# Mutations in a nanobody designed against ribosomal protein bS20

A binder for this site on small ribosomal subunit protein bS20, from an Acidimicrobiia bacterium, must match a largely helical surface that mixes opposite charges with small nonpolar side chains. Covering the nonpolar parts risks taking water from nearby charged groups, which then need partners. All structures and binding outcomes described here are computed, not measured.

Target sequence: MPHTKSQEKRDRQAIANRGRNRAIRSELKTRTRHVEEAAASGDREAAEQALRIAQKRTDQAVAKGVLKKNTANRRKAKLERLVSSL

Starting nanobody sequence: EVQLVESGGGLVQPGGSLRLSCAASGRTFSIYPMAWFRQAPGQEREFVAGIFWPDGITLYADSVRGRFTNSRDNSKNTLYLQMNSLRAEDTAVYYCAARLRDSGPGSRLTDAMDYWGQGTLVTVSS

Residues are numbered sequentially along each chain, not by an antibody scheme. In the binder's CDR2 loop, Phe52 rests against target His34 and Glu37, Ile57 and Leu59 cover an alanine-rich patch, and Asp55 pairs with target Arg31. Framework Tyr60 and Arg65 engage target Asp43, while Arg99 and Asp102 in CDR3 form salt bridges with target Glu37 and Arg33, respectively. Each round mutates the best binder so far, called the incumbent, and is judged against it.

Round 1. Pro54→Lys + Thr58→Pro changes CDR2 residues at the interface margin: Pro54 grazes target Arg31, and Thr58 grazes target Asp43 and Ala46. This variant is predicted to lose affinity. It has no reliable bound arrangement, so its contacts are unknown, but removing one proline and adding another may reshape the loop.

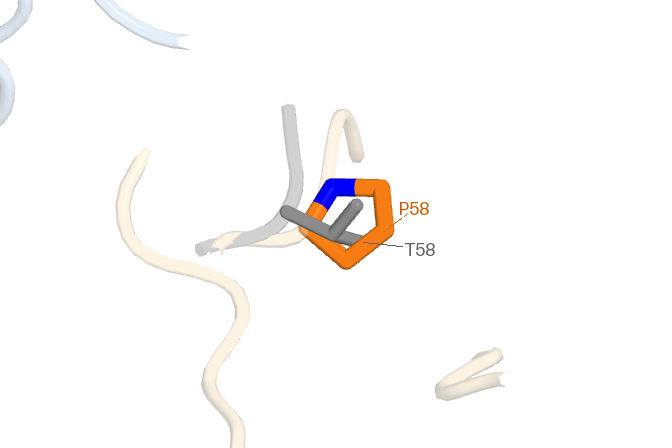
Thr58→Pro is overlaid on the incumbent's pose, old side chain in gray and new in orange, with no target residue (otherwise blue) near enough to draw. Here and below, any dashes link polar atoms that lie close in one sampled model; the text goes by what most predictions agree on, which may be fewer bonds.

Round 2. Phe52→Ser + Leu59→Val shrinks the ring lying on target His34 and Glu37 and the leucine covering target Ala38, Asp43 and Ala46. Following these mutations, the binder is expected to bind less tightly. Its placement is uncertain, and lost packing at either position is a plausible cause.

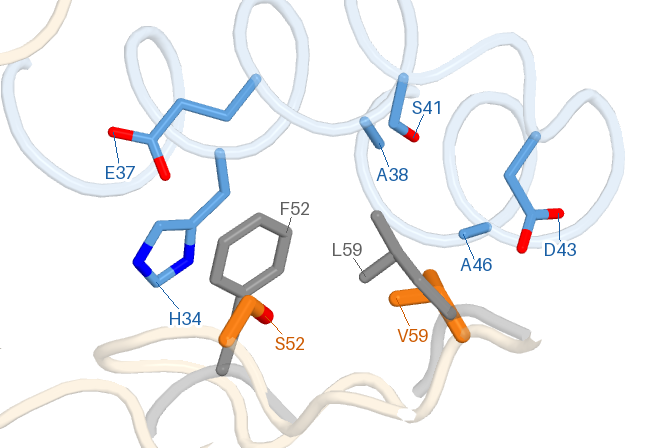
Leu59→Val + Phe52→Ser is overlaid on the incumbent's pose beside target His34, Glu37, Ala38, Asp43 and Ala46.

Round 3. Phe52→Gln + Thr58→Val + Asp102→Gln replaces the same ring, the marginal threonine and the aspartate paired with target Arg33. The combination makes predicted binding weaker. No dependable complex emerges, perhaps because glutamine supplies neither a broad aromatic face nor a negative charge.

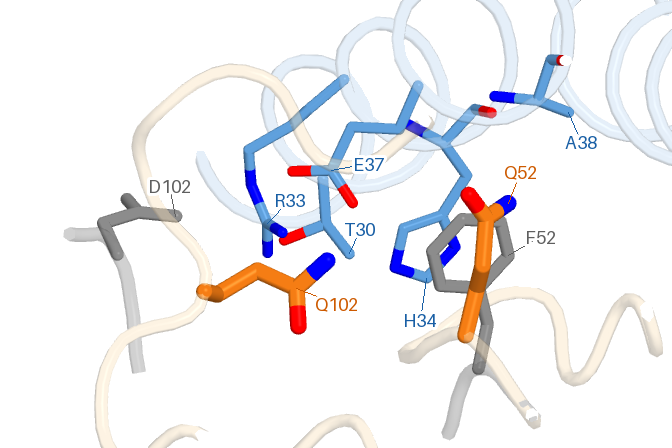
Asp102→Gln + Phe52→Gln is overlaid on the incumbent's pose near target Arg33, His34 and Glu37.

Round 4. Thr58→Pro + Arg108→Glu alters light contacts, the first with target Asp43 and Ala46 and the second with target Ala40. If the binder takes on both, its engagement is predicted to be impaired. The binding geometry is unresolved; a proline-constrained backbone or the charge reversal in CDR3 could be responsible.

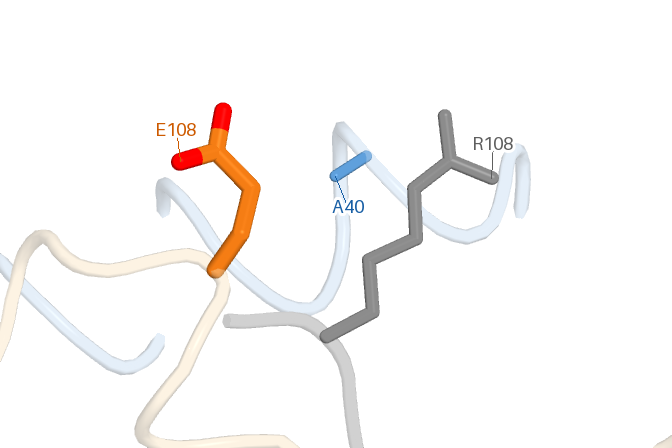
Arg108→Glu is overlaid on the incumbent's pose next to target Ala40.

Round 5. Asp102→Ala + Ser107→Gly trims the CDR3 partner of target Arg33 and a serine that brushes target Glu37. With these mutations, the binder is expected to bind less tightly. New contacts cannot be assigned, but alanine cannot form a salt bridge, and glycine may loosen the loop.

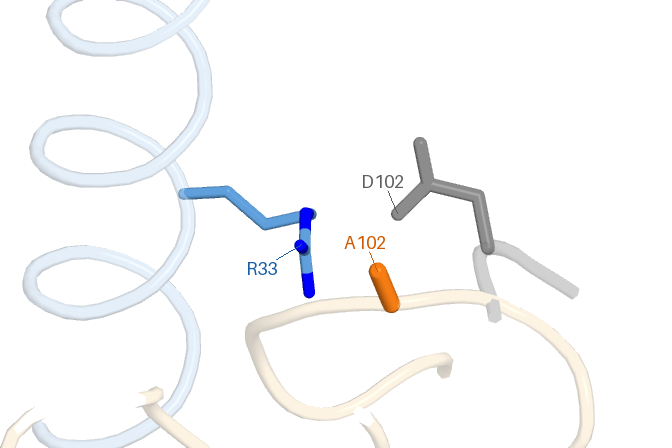
Asp102→Ala is overlaid on the incumbent's pose next to target Arg33.

Round 6. Pro54→Arg + Thr58→Pro returns to the binder positions that skim target Arg31, Asp43 and Ala46. Introducing the pair brings a decline in predicted binding, with no settled placement. Arginine may repel target Arg31. Every variant containing Pro58 has fared worse, although that mutation never appears alone.

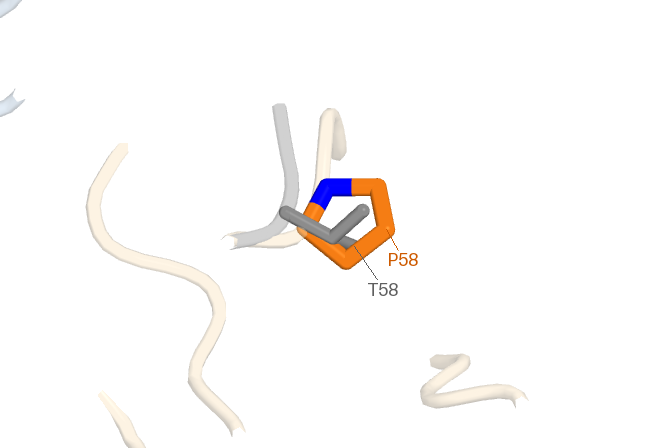
Thr58→Pro is overlaid on the incumbent's pose, with no target residue close enough to draw.

Round 7. Pro54→Trp + Ile57→Thr enlarges the residue beside target Arg31 and replaces the isoleucine seated on target Ala46, Gln49, Ala50 and Ile53. The variant is predicted to lose affinity and cannot be positioned reliably. Smaller, more polar threonine probably covers that patch poorly, and tryptophan may crowd its surroundings.

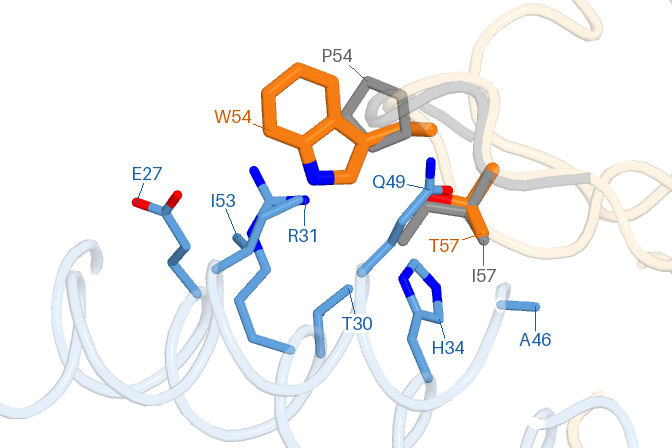
Pro54→Trp + Ile57→Thr is overlaid on the incumbent's pose near target Arg31, His34, Ala46, Gln49 and Ile53.

Round 8. Asp55→Trp + Ser107→Phe puts aromatics in place of the aspartate that pairs with target Arg31 and hydrogen-bonds to target His34, and of the serine near target Glu37. Following this change, the binder is expected to hold the target less tightly. Its contacts are undetermined, but lost charge pairing and added bulk are both plausible causes.

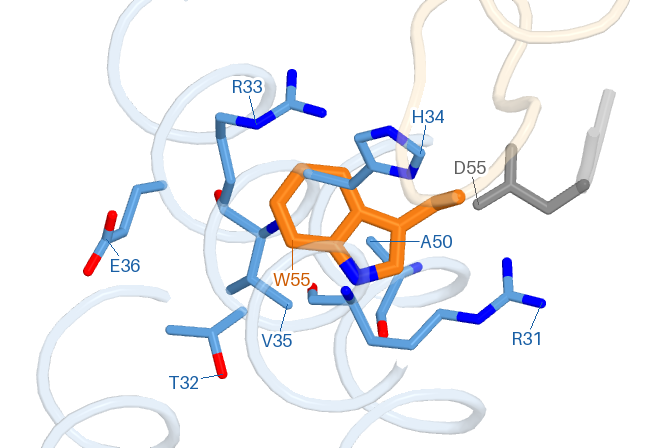
Asp55→Trp is overlaid on the incumbent's pose among target residues including Arg31, His34 and Ala50.

Round 9. Phe52→Trp + Asp55→Glu + Asp102→Gln enlarges the ring on target His34 and Glu37, lengthens the acid at target Arg31 and neutralizes the partner of target Arg33. Together they make computed binding weaker, leaving no trustworthy pose. The larger side chains may fit poorly, or the missing charge may dominate.

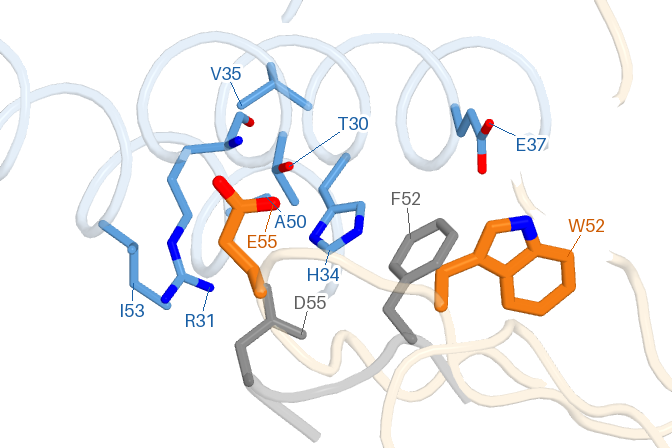
Phe52→Trp + Asp55→Glu is overlaid on the incumbent's pose near target Arg31, His34, Glu37 and Ile53.

Round 10. Phe52→Tyr + Pro54→Glu adds a hydroxyl to the ring against target His34 and Glu37 and puts an acid where proline grazes target Arg31. If the binder adopts both, its engagement is expected to suffer. The bound arrangement is uncertain. Burying the hydroxyl or losing proline's rigidity may outweigh any attraction to the arginine.

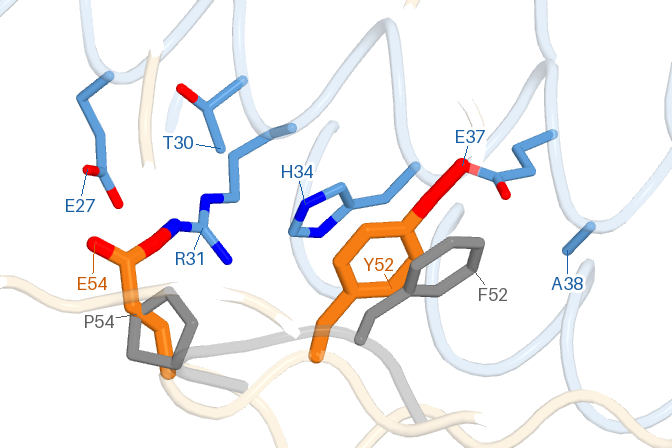
Phe52→Tyr + Pro54→Glu is shown with target Glu27, Thr30, Arg31, His34, Glu37 and Ala38.

Round 11. Phe52→Leu + Asp55→Ser replaces the aromatic contact with target His34 and Glu37 and the acid engaging target Arg31 and His34. With this pair, the binder is expected to bind less tightly, so the starting design remains the incumbent. No convincing pose results; leucine's lack of a flat ring and serine's lack of charge may both matter.

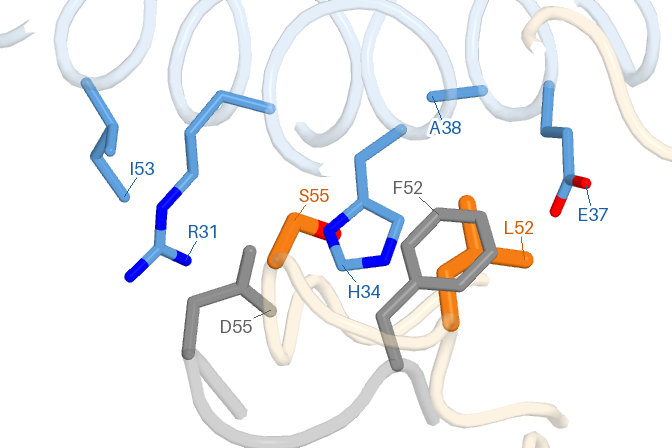
Phe52→Leu + Asp55→Ser is overlaid on the incumbent's pose near target Arg31, His34, Glu37, Ala38 and Ile53.

Round 12. Tyr32→Glu + Leu59→Phe changes a CDR1 residue without lasting target contact and the leucine over target Ala38, Asp43 and Ala46. Introducing them yields an improvement in predicted binding, and the variant becomes the incumbent. Glu32 hydrogen-bonds to target His34, and Phe59 lies against target Ser41 and Asp43. Binder Phe47, Arg99 and Leu109 gain packing against target Ser41, Arg33 and Glu37, respectively, while Asp55 loses its hydrogen bond to target His34 and Asp102 its salt bridge to target Arg33. Broader packing and a new partner for the histidine may outweigh those losses, though neither mutation can be credited alone.

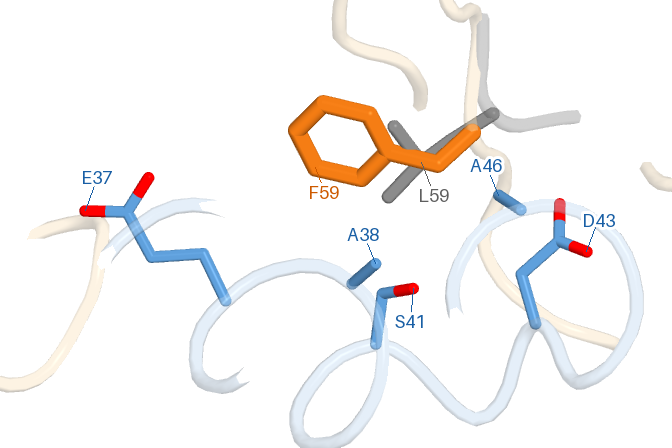
Leu59→Phe is shown with target Glu37, Ala38, Ser41, Asp43 and Ala46.

Round 13. Arg99→Asp + Ser103→Asp makes CDR3 more acidic. Arg99 pairs with target Glu37 while lying against the like-charged target Arg33, which Ser103 just reaches. The variant is predicted to lose a great deal of affinity and has no reliable placement. Replacing the salt bridge to Glu37 with a repulsion probably costs more than any attraction to Arg33 returns, although Asp103 may contribute.

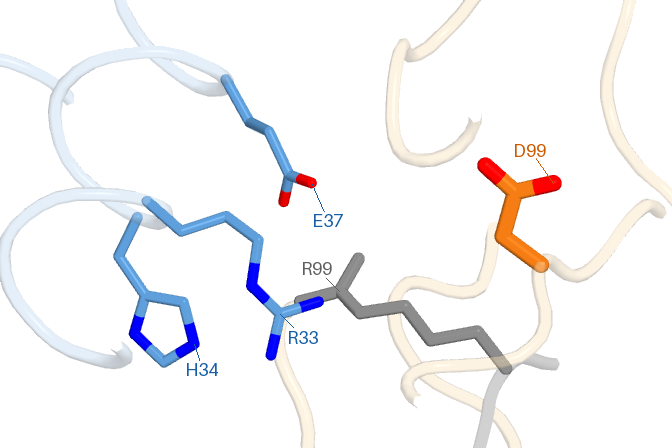
Arg99→Asp is shown with target Arg33, His34 and Glu37.

Round 14. Asp55→Glu + Pro105→Val lengthens the acid that pairs with target Arg31 and rests on target Ile53, and replaces a proline lacking steady contact. Following these mutations, the binder is predicted to bind less tightly. Glu55 keeps the same interactions, and Val105 brushes target Lys29 and Arg33, so the contacts do not explain the decline.

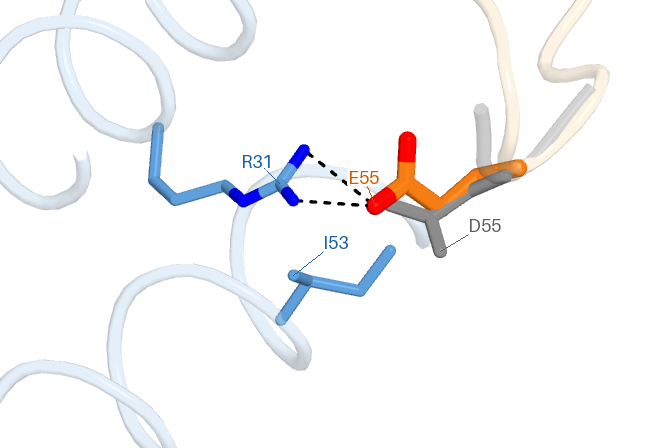
Asp55→Glu is shown with target Arg31 and Ile53.

Round 15. Thr58→Asn + Pro105→Glu + Gly106→Asn changes the threonine skimming target Asp43 and Ala46 and two CDR3 residues with no persistent contact. The set makes modelled binding weaker. Contacts at these positions are unchanged and offer no explanation, though replacing proline and glycine could alter the loop's preferred shape.

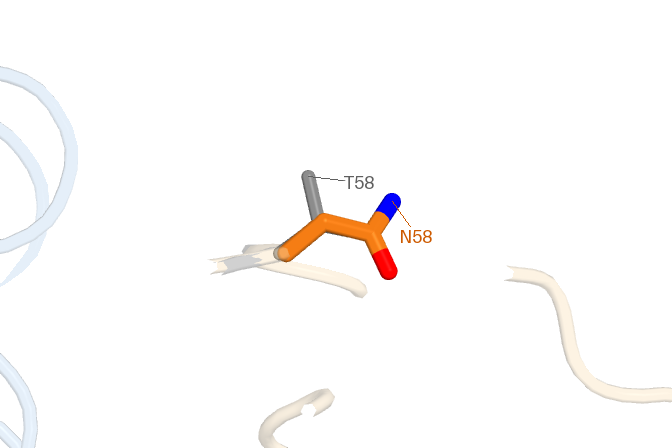
Thr58→Asn is shown, with no target residue close enough to draw.

Round 16. Arg101→Lys + Asp114→Asn exchanges a basic residue that grazes target Arg33 and neutralizes an acid without stable target contact. If the binder takes on both, its engagement is predicted to be enhanced, and this variant becomes the incumbent. The new side chains touch the target no more than the old, but binder Glu32 gains a salt bridge and a backbone hydrogen bond with target Arg33, plus packing against target His34. The benefit therefore seems indirect, perhaps arising from a shift in the loops.

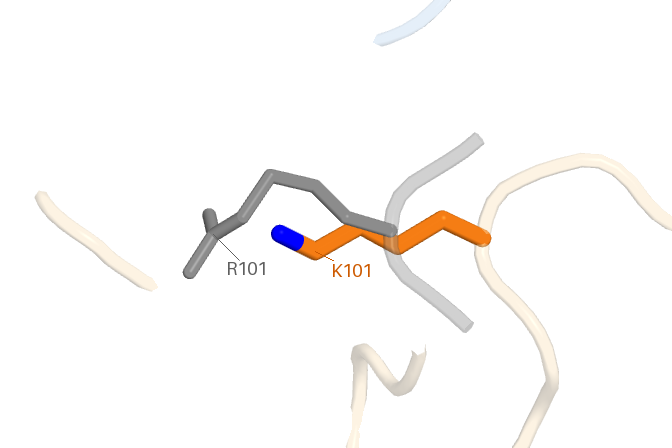
Arg101→Lys is shown, with no target residue near enough to include.

Round 17. Pro54→Leu + Phe59→Pro replaces the proline beside target Arg31 and the ring against target Ser41 and Asp43. With these mutations, the binder is expected to bind less tightly. Leu54 packs against target Thr30 and His34, Pro59 meets target Asp43 and Ala46, and Lys101 gains a backbone hydrogen bond with target Arg33. However, Glu32 loses its bonds to that arginine. This loss, the missing ring or a distorted CDR2 backbone may outweigh the additions.

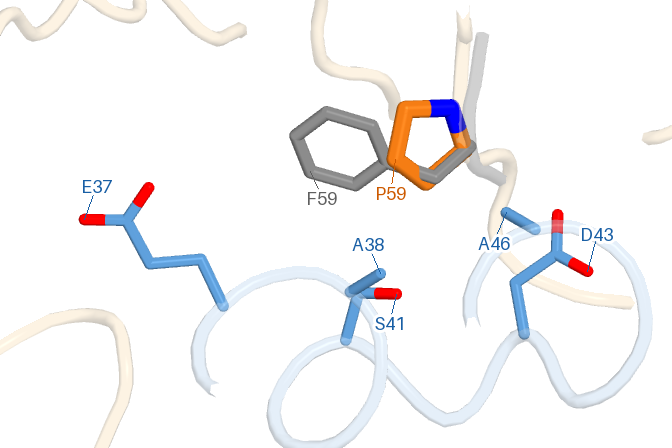
Phe59→Pro is shown with target Glu37, Ala38, Ser41, Asp43 and Ala46.

Round 18. Pro33→Leu + Pro105→Lys + Ser107→Asp changes a CDR1 proline lightly touching target Arg33 and Glu37, and two CDR3 residues without steady contact. Introducing them gives an improvement in predicted binding and a new incumbent. Leu33 only grazes target Glu37, Lys105 only grazes target Arg33, and Asp107 makes no lasting contact. Elsewhere, binder Ser103 and Gly104 gain backbone hydrogen bonds with target Arg33, and Asp102 hydrogen-bonds to target Ser26. Glu32 gives up its bonds to target Arg33 and its packing on target His34. The mutations probably act by letting CDR3 settle differently against the helix, but their separate effects are unknown.

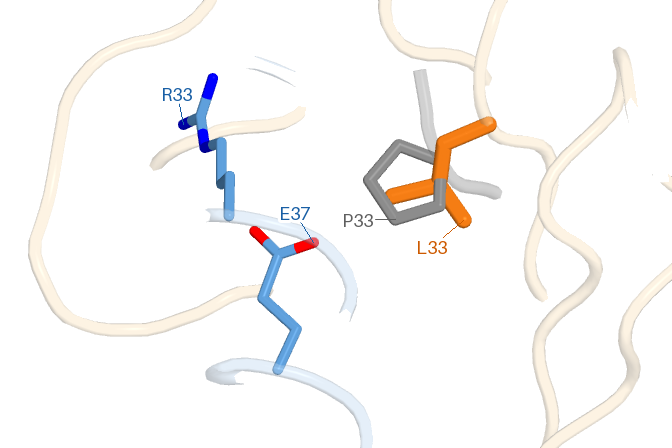
Pro33→Leu is shown with target Arg33 and Glu37.

The best design overall comes from round 18 and is predicted to bind far better than the starting nanobody, with a confidently modelled interface. It carries Tyr32→Glu + Pro33→Leu + Leu59→Phe + Arg101→Lys + Pro105→Lys + Ser107→Asp + Asp114→Asn.

Final sequence: EVQLVESGGGLVQPGGSLRLSCAASGRTFSIELMAWFRQAPGQEREFVAGIFWPDGITFYADSVRGRFTNSRDNSKNTLYLQMNSLRAEDTAVYYCAARLKDSGKGDRLTDAMNYWGQGTLVTVSS

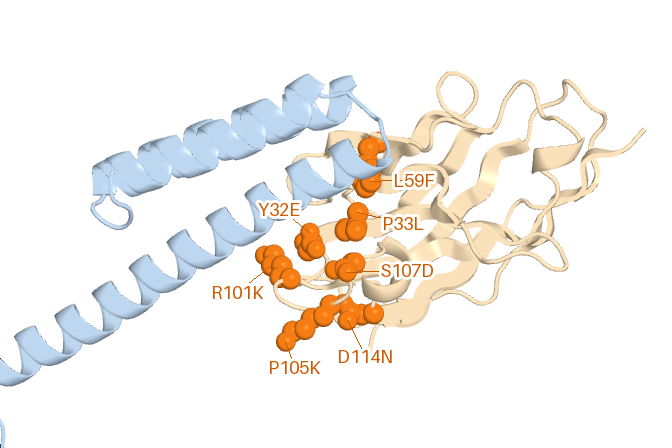
The final complex shows the target in pale blue and the binder in pale orange, with side chains that differ from the start as orange spheres.

For this target, the predictions favor nonpolar packing bordered by matched charges. The packing comes from binder Phe52 on target His34, Glu37 and Ala38, Ile57 on target Ala46, Gln49 and Ala50, Phe59 on target Asp43, and Leu109 on target Glu37. Around it, the favored design has a short acid at position 55 for target Arg31, arginine at 99 for target Glu37, and glutamate at 32 to hydrogen-bond with target His34. Framework Arg65 and the backbone of Tyr60 hold target Asp43, while CDR3 meets target Ser26 through Asp102 and satisfies target Arg33 through backbone hydrogen bonds at 103 and 104, without a salt bridge.

The predictions most strongly disfavor acids placed together at binder positions 99 and 103. They also disfavor every tested variant that replaces Phe52, Pro54, Asp55, Ile57, Thr58 or Asp102, or that puts valine or proline at 59, although these mutations always come in combinations. They favor keeping the central packing and the charge pairs at target Arg31, Glu37 and Asp43, while varying nearby CDR1 and CDR3 residues, which can help or harm even when they scarcely touch the target.